Nanobody design against a cyanobacterial TNase-like protein

A binder for this site has to handle a mixed surface, where acidic side chains and exposed backbone lie among aromatic rings and other nonpolar groups. Covering such a surface displaces water, so buried polar groups need new partners. The target is a TNase-like domain-containing protein from Cyanobacteriota, possibly a single domain of it, and the binder is a 115-residue nanobody. All structures and binding effects here come from computation, not measurement.

Target sequence: MGRWLWVGLMVVVLGWGGPAMAAPPLLQFFDGDNFALLQNGIKTKVTLACVGTPTLEAPGGRQARRALREALWGKPLSLRVLAKDAYGRLVAEVFAEENINRALVTQGIAHVDEPFRRECAAYFPP

Starting nanobody: QVQLVESGGGLVQAGGSLRLSCAASGFTYGIRVMAWYRQAPGKEREWVAAINPTLGLIKYADSVKGRFTISRDNAKNTVYLQMNSLKPEDTAVYYCYVRSSDQYWGQGTQVTVSA

Predicted structure:
């Protein structure tokens, strides 16, 4: 559940195997910090807030994309949205049983943007 | 290939002003963060001002709020740091920092503020 004091858009993506007969949302992974979801006929791009990963073509980039896919696959997703651009692109903290933005930093896959650490409400201890 | 070209450092008396510039080029991916860091002798490197264009945010360290202004020229991918009311405590090497997907650092420019 997102934090009310940050006036964020909360987007809840139902996981697989729920009680309803609805198809699960589709996920498309671009790199370690960018993916898209298809929900209600709309494709929405999501960027992990406050963190970055290597480009897909750089050393570690494909590993980072694989790590993101494995972190999200088959799990209920929720987003705490920090920003939305005019095209509906979301900059968010992503939760799949845990905070994925933080999990990727802990794994050494992603790095944190230190000046903006507090905007994610994520705490990244050494 | 990525280049960060810094300029504008130097020696100034307390109360004076300096304007640092950093021209960023060679990025294939969109810039996510532009910032200035500084490192004084015997201290850890610290951020002082940053822009996140995706979040639409500008942040300042408490020690420089009201005295320093970060800005950028999007057409030239240049970031500036206007430093006013300089104090001897602002003496440090100032580093330009840019993040697209990866992180990039300039070589640093010395700012020395004499009493």
């Amino acid at each position: 559940m997102g934090r009310w004091l940050w006036v964020g858009l909360m987007v809840v993506v139902l996981g697989w195997g729920g009680p309803a007969m609805a198809a699960p949302p589709l996920l498309q992974f671009f790199d370690g910090d960018n993916f898209a979801l298809l929900q209600n006929g709309i494709k929405t791009k999501v960027t992990l807030a406050c963190v970055g990963t290597p480009t897909l073509e750089a050393p570690g980039g494909r590993q980072a994309r694989r790590a993101l896919r494995e972190a999200l696959w088959g799990k209920p997703l929720s987003l705490r949205v920090l920003a939305k651009d005019a095209y509906g692109r979301l900059v968010a903290e992503v939760f799949a049983e845990e905070n994925i933005n933080r999990a990727l930093v802990t794994q050494g896959i992603a790095h944190v943007d230190e000046p903006f650490r507090r905007e994610c409400a994520a705490y990244f201890p050494p | 290939q990525v280049q960060l070209v810094e300029s504008g450092g130097g020696l100034v008396q307390a109360g004076g002003s300096l304007r640092l510039s950093c021209a960023a080029s060679g990025f294939t991916y969109g810039i996510r963060v532009m910032a200035w860091y500084r490192q004084a002798p015997g201290k850890e490197r610290e951020w002082v001002a940053a822009i996140n264009p995706t979040l639409g945010l500008i942040k300042y360290a408490d020690s420089v709020k009201g005295r320093f202004t970060i800005s950028r020229d999007n057409a030239k991918n240049t970031v500036y740091l206007q430093m006013n009311s300089l104090k001897p405590e602002d003496t440090a090497v100032y580093y330009c920092y840019v993040r697209s997907s990866d992180q990039y650092w300039g070589q640093g420019t010395q700012v020395t503020v004499s009493a």

Residues are numbered sequentially along each chain, not by an antibody scheme. At the start, the binder's CDR2, with Val33 and Trp47, gathers around the target's Pro115 and Phe116, while its Arg32, Lys59 and Arg99 pair with acidic side chains. Each round makes one edit to the best design so far.

Round 1 tries Y29F in CDR1, and the predicted strength of binding shrinks sharply. The binder's Tyr29 only grazes the target's Thr55, yet without its hydroxyl the model finds no reliable binding position. So faint a contact does not explain the loss.

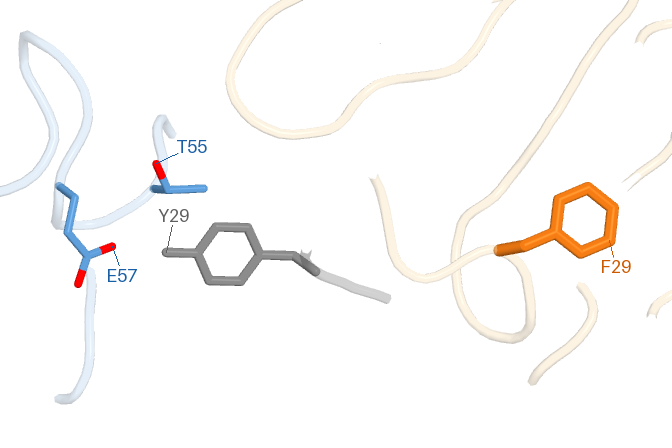
Y29F near the target's Thr55 and Glu57, with the variant laid onto the earlier pose, the old side chain gray, the new one orange and target residues blue. Each close-up shows one of several predicted models, with close polar atoms joined by dashes; a bond that most other predictions lack is treated as absent in the text.

Round 2 checks K59I, in CDR2, in silico, and it looks like a downgrade. The binder's Lys59 hydrogen-bonds to the backbone of the target's Pro115, rests against Phe116 and forms a salt bridge with Glu119. Isoleucine cannot make those polar bonds, which may be why the nanobody adopts a different pose, with Ile59 against the target's Ala83 and Asp85.

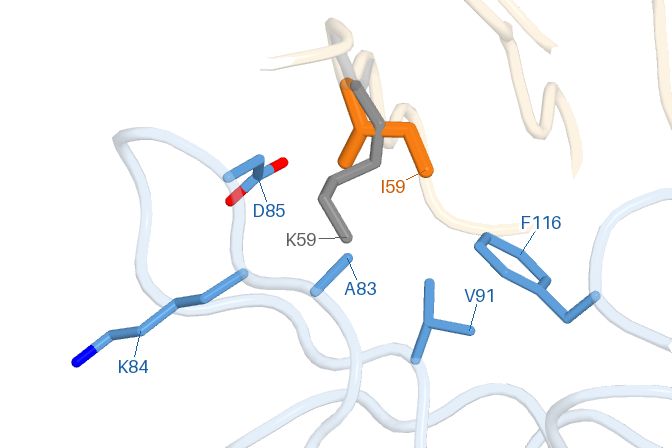
K59I with the target's Ala83, Asp85 and Phe116, the old binder laid onto the new pose.

In round 3, V33H in CDR1 is predicted to make the binder far inferior to the best design so far. The binder's Val33 fits against the target's Asp113 and Phe116, whereas the histidine variant has no dependable pose. A larger, polar ring probably does not fit the space that valine fills.

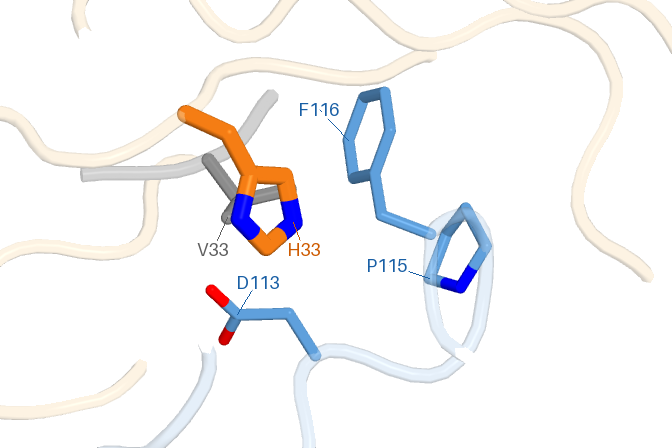
V33H beside the target's Asp113, Pro115 and Phe116.

Round 4's variant, R99H in CDR3, is expected to bind more weakly than the best design so far. The binder's Arg99 forms a salt bridge with the target's Asp113, lies against His111 and hydrogen-bonds to the Val51 backbone. Histidine, shorter and mostly neutral, keeps only a hydrogen bond to Asp113. The binder's Arg32 picks up the Val51 bond and its Gln103 bonds to His111, apparently without making up the difference.

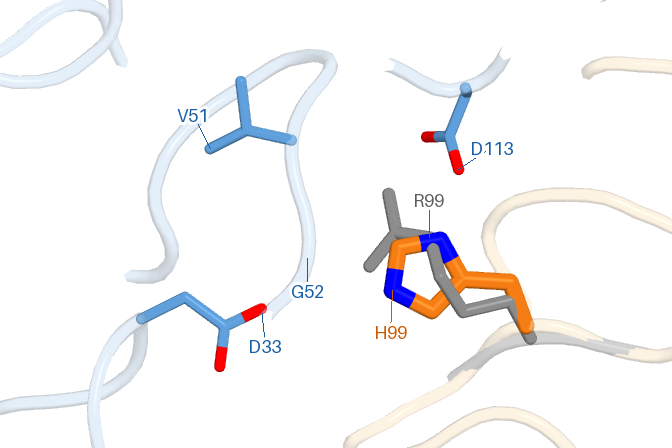
R99H among the target's Asp33, Val51 and Asp113, the old binder laid onto the new pose.

Round 5 makes R32S in CDR1, and predicted binding falls steeply. The binder's Arg32 forms a salt bridge with the target's Asp33, and with serine no pose can be trusted. Serine presumably lacks the reach and charge to engage this polar patch.

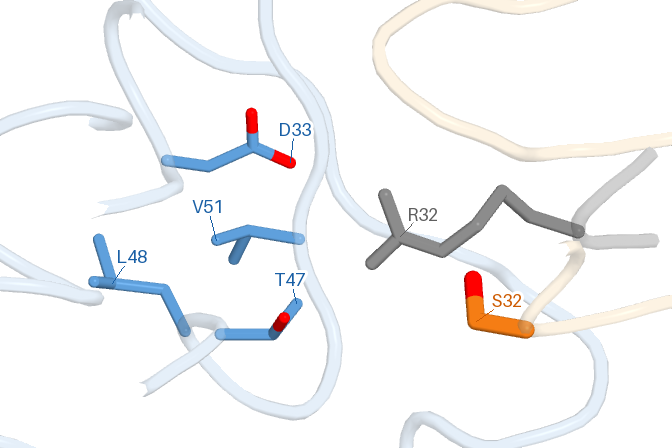
R32S near the target's Asp33, Thr47, Leu48 and Val51.

Round 6 tests R99S, which in silico looks like a wash. Serine gives up arginine's bonds and only brushes the target's His111 and Asp113, and the binder's Thr54 leaves the target's Val91. However, the binder's Arg32 takes over the salt bridge to Asp113, while its Ser101 hydrogen-bonds to the target's Asp33 and, backbone to backbone, to Thr53. These gains may offset the losses, so arginine is not indispensable here.

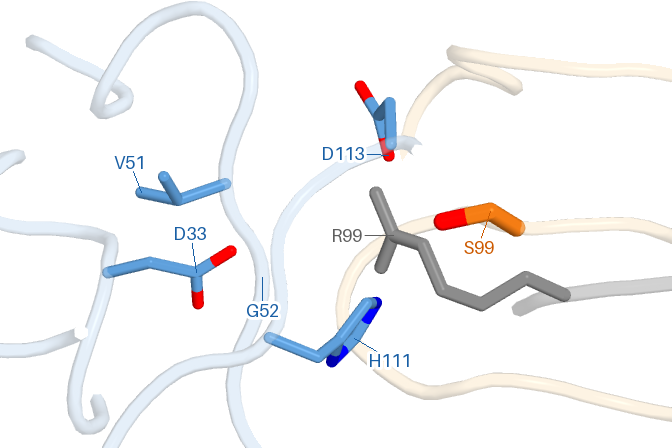
R99S beside the target's Val51, His111 and Asp113.

In round 7, K59N is predicted to make the binder superior to the best design so far. Asparagine keeps lysine's hydrogen bond to the target's Pro115 backbone and its contact with Phe116, and trades the Glu119 salt bridge for a hydrogen bond. The binder's Asp102 also comes to rest on the target's Pro54. Polar bonding seems to matter more here than charge, and a shorter side chain may cost less to hold still. K59N is carried forward.

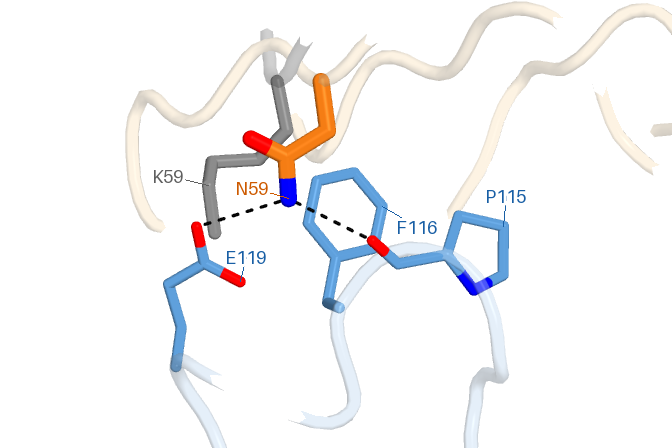
K59N with the target's Pro115, Phe116 and Glu119.

Round 8 returns to Y29F, now alongside Asn59, and the variant is expected to bind more weakly. The binder's Tyr29 lightly touches the target's Tyr87 and Arg89, while phenylalanine holds no steady contact and the pose shifts. The binder's Arg32 leaves the target's Thr47 for Asp31, Thr53 and Thr55, and its Thr54 and Asp102 lose contacts. The hydroxyl may help position CDR1.

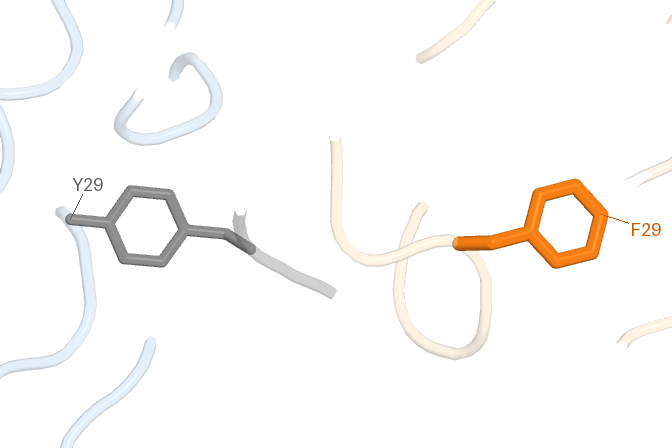
Y29F with the old binder laid onto the new pose and no target residue close enough to draw.

With G30R in round 9, the computed strength of binding shrinks greatly. The binder's Gly30, in CDR1, skims the target's Tyr87 and Arg89, and arginine presses a positive charge against that same Arg89. The binder's Lys65 also ends up near the target's Arg118, and its Thr54 loses the target's Asp85. Repulsion and added bulk probably outweigh new contacts with the target's Thr55.

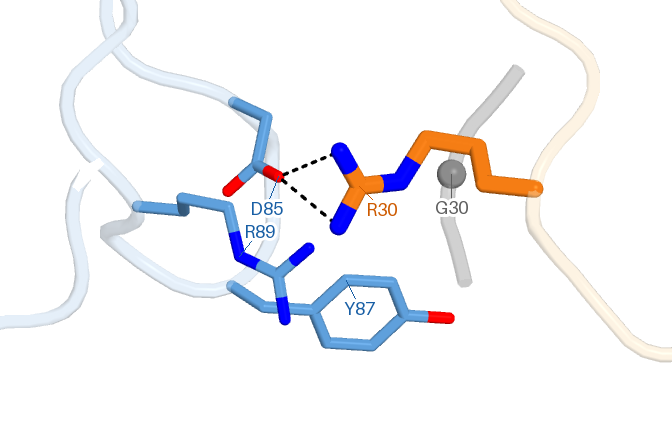
G30R beside the target's Asp85, Tyr87 and Arg89.

Round 10 checks R99D, and the model reads it as a downgrade. In the current design, the binder's Arg99 bridges to the target's Asp33 and Asp113 and bonds to the Val51 backbone. Aspartate gains a hydrogen bond to the target's His111 but sets a negative charge beside Asp113. The binder's Arg32 moves in to pair with Asp113, as it does with Ser99, so repulsion is a likely reason that aspartate fares worse than serine.

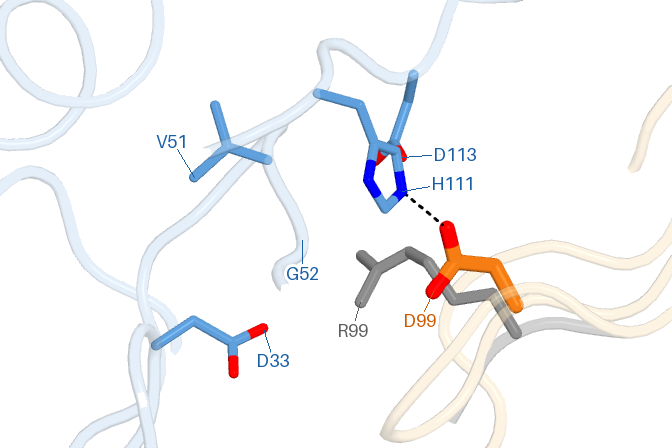
R99D among the target's Asp33, His111 and Asp113.

In round 11, N52S in CDR2 is predicted to leave the binder far inferior to the best design so far. Asparagine and serine both lie against the target's Phe116, and the binder's Arg32 even gains bonds to the target's Asp33 and Val51. The contacts do not account for the drop, though asparagine may support the loop's shape.

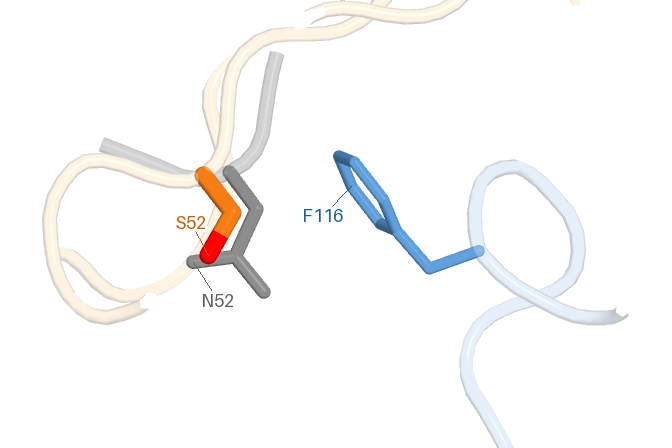
N52S against the target's Phe116.

Round 12's G30M variant is expected to show weaker binding. Methionine leans on the target's Arg89, which glycine only skims. The binder's Arg32 swaps the target's Thr47 for Asp33 and Val51, and its Thr54 and Asp102 lose the target's Asp85 and Pro54. Since a neutral side chain also hurts, the position probably needs glycine's small size or flexibility, with arginine's charge an added penalty.

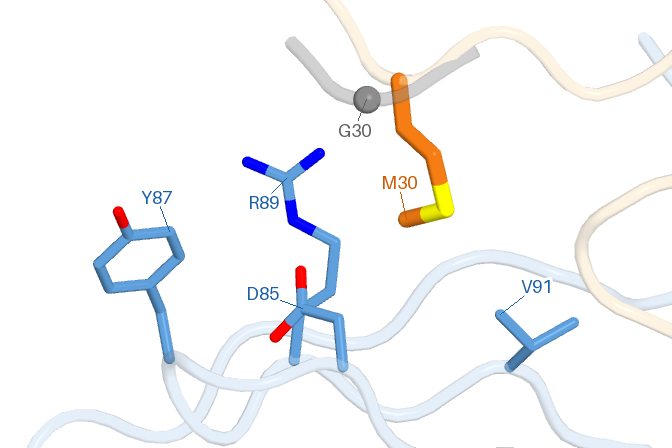
G30M beside the target's Asp85, Tyr87 and Arg89.

Round 13 makes S101K in CDR3, and the predicted strength of binding grows. The binder's Ser101 only brushes the target's Asp31, Asp33, Asn34 and Thr53. Lysine forms salt bridges with both aspartates, hydrogen-bonds to Thr53 and its backbone, and lies along Thr55. A long, positive side chain seems well matched to this acidic patch, although the binder's Asp102 loses the target's Pro54. S101K is carried forward with K59N.

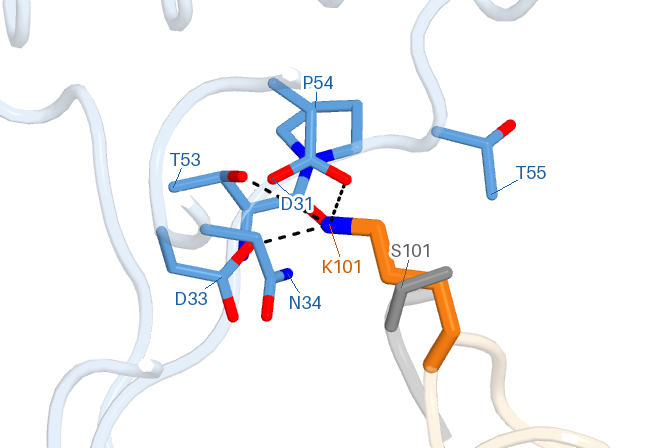
S101K among the target's Asp31, Asp33, Thr53 and Thr55.

Round 14 tests N59M in silico, and it looks like a step down. Methionine touches the target's Phe116 and Glu119 but loses asparagine's hydrogen bonds to Glu119 and the Pro115 backbone. Together with the isoleucine result, this suggests that nonpolar contact cannot replace a hydrogen-bond donor here.

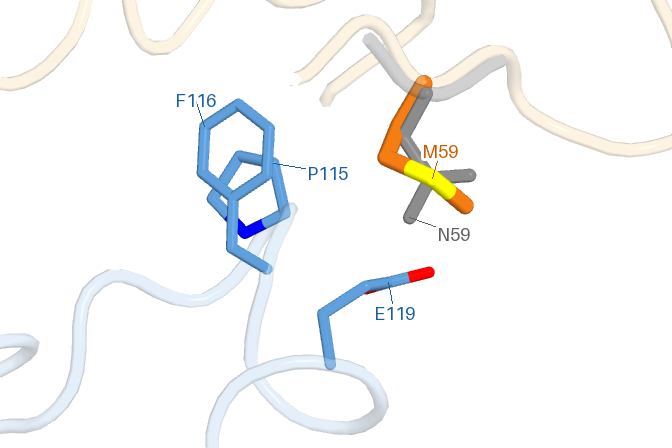
N59M with the target's Pro115, Phe116 and Glu119.

In round 15, Y29F on the design carrying Asn59 and Lys101 is predicted to make the binder far inferior. The binder's Tyr29 now rests against the target's Arg89, and phenylalanine leaves no credible pose. The hydroxyl appears to matter in every background tried, although no bond from it to the target explains why.

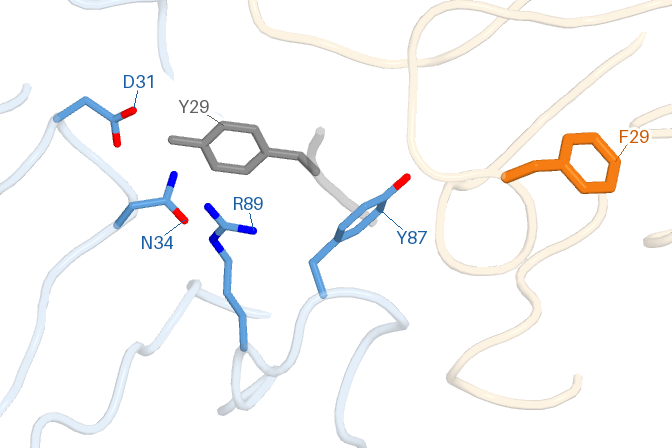
Y29F near the target's Tyr87 and Arg89, the variant laid onto the earlier pose.

Round 16 repeats R99D with Lys101 present, and the variant is expected to bind much more weakly. The salt bridge to the target's Asp113 again becomes a meeting of like charges, despite a hydrogen bond to His111. The binder's Arg32 turns toward those residues and abandons the target's Thr47 and Leu48, while its Tyr29 loses the target's Arg89. The repulsion seems to unsettle CDR1 as well.

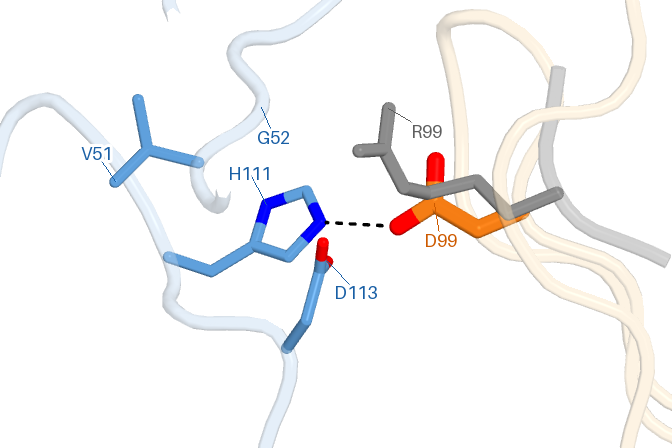
R99D beside the target's Val51, His111 and Asp113.

For round 17's I51G variant, in CDR2, predicted binding weakens. Neither isoleucine nor glycine does more than graze the target's Phe116, though the binder's Tyr29 loses the target's Arg89. The effect is probably indirect, since isoleucine here usually braces the loop against the nanobody's core.

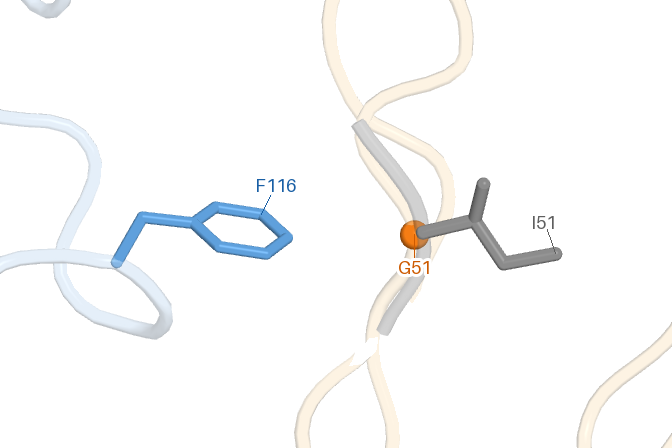
I51G near the target's Phe116.

Round 18 checks R32Q, which the model also counts as a downgrade. The binder's Arg32 now hydrogen-bonds to the target's Thr47 and the Leu48 backbone, whereas glutamine merely brushes Thr47, Val91 and Asp113. Like serine, it seems unable to match arginine's reach and bonding.

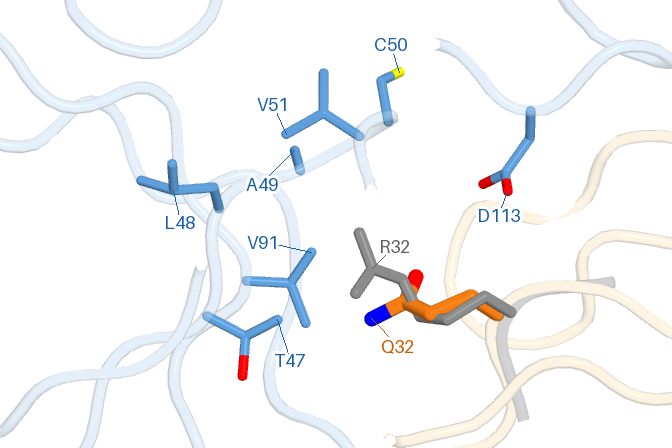
R32Q among the target's Thr47, Leu48, Val91 and Asp113.

The best design overall carries K59N and S101K. It is predicted to bind far better than the start, with a confidently modelled interface.

Final nanobody: QVQLVESGGGLVQAGGSLRLSCAASGFTYGIRVMAWYRQAPGKEREWVAAINPTLGLINYADSVKGRFTISRDNAKNTVYLQMNSLKPEDTAVYYCYVRSKDQYWGQGTQVTVSA

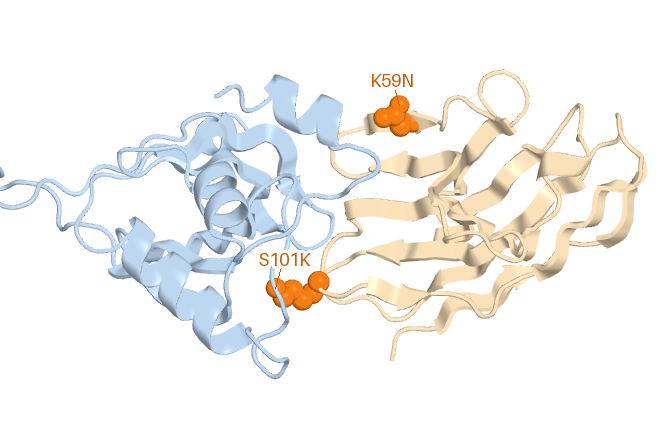
The final complex, with the target pale blue, the binder pale orange and the side chains changed by K59N and S101K as orange spheres.

The predictions favor a binder that offers positive charge to the target's aspartates, with lysine at binder position 101 for Asp31 and Asp33. Arginine at 99 serves the target's Asp113, and although serine is about as good in the starting design, histidine and especially aspartate are best avoided. The binder's Arg32 is worth keeping for its long reach to polar groups such as the target's Thr47 and the Leu48 backbone.

Around the target's Pro115 and Phe116, the predictions favor close contact from the binder's Val33, Trp47, Ala50, Asn52 and Leu57, and disfavor histidine at 33 or serine at 52. Binder position 59 does best with a compact hydrogen-bond donor, asparagine, and poorly with nonpolar side chains. Near the target's Arg89, the binder should keep Tyr29 with its hydroxyl and Gly30, avoiding bulk and above all positive charge at 30. The binder's Ile51 is also favored, a reminder that a residue with little target contact is not necessarily free to change.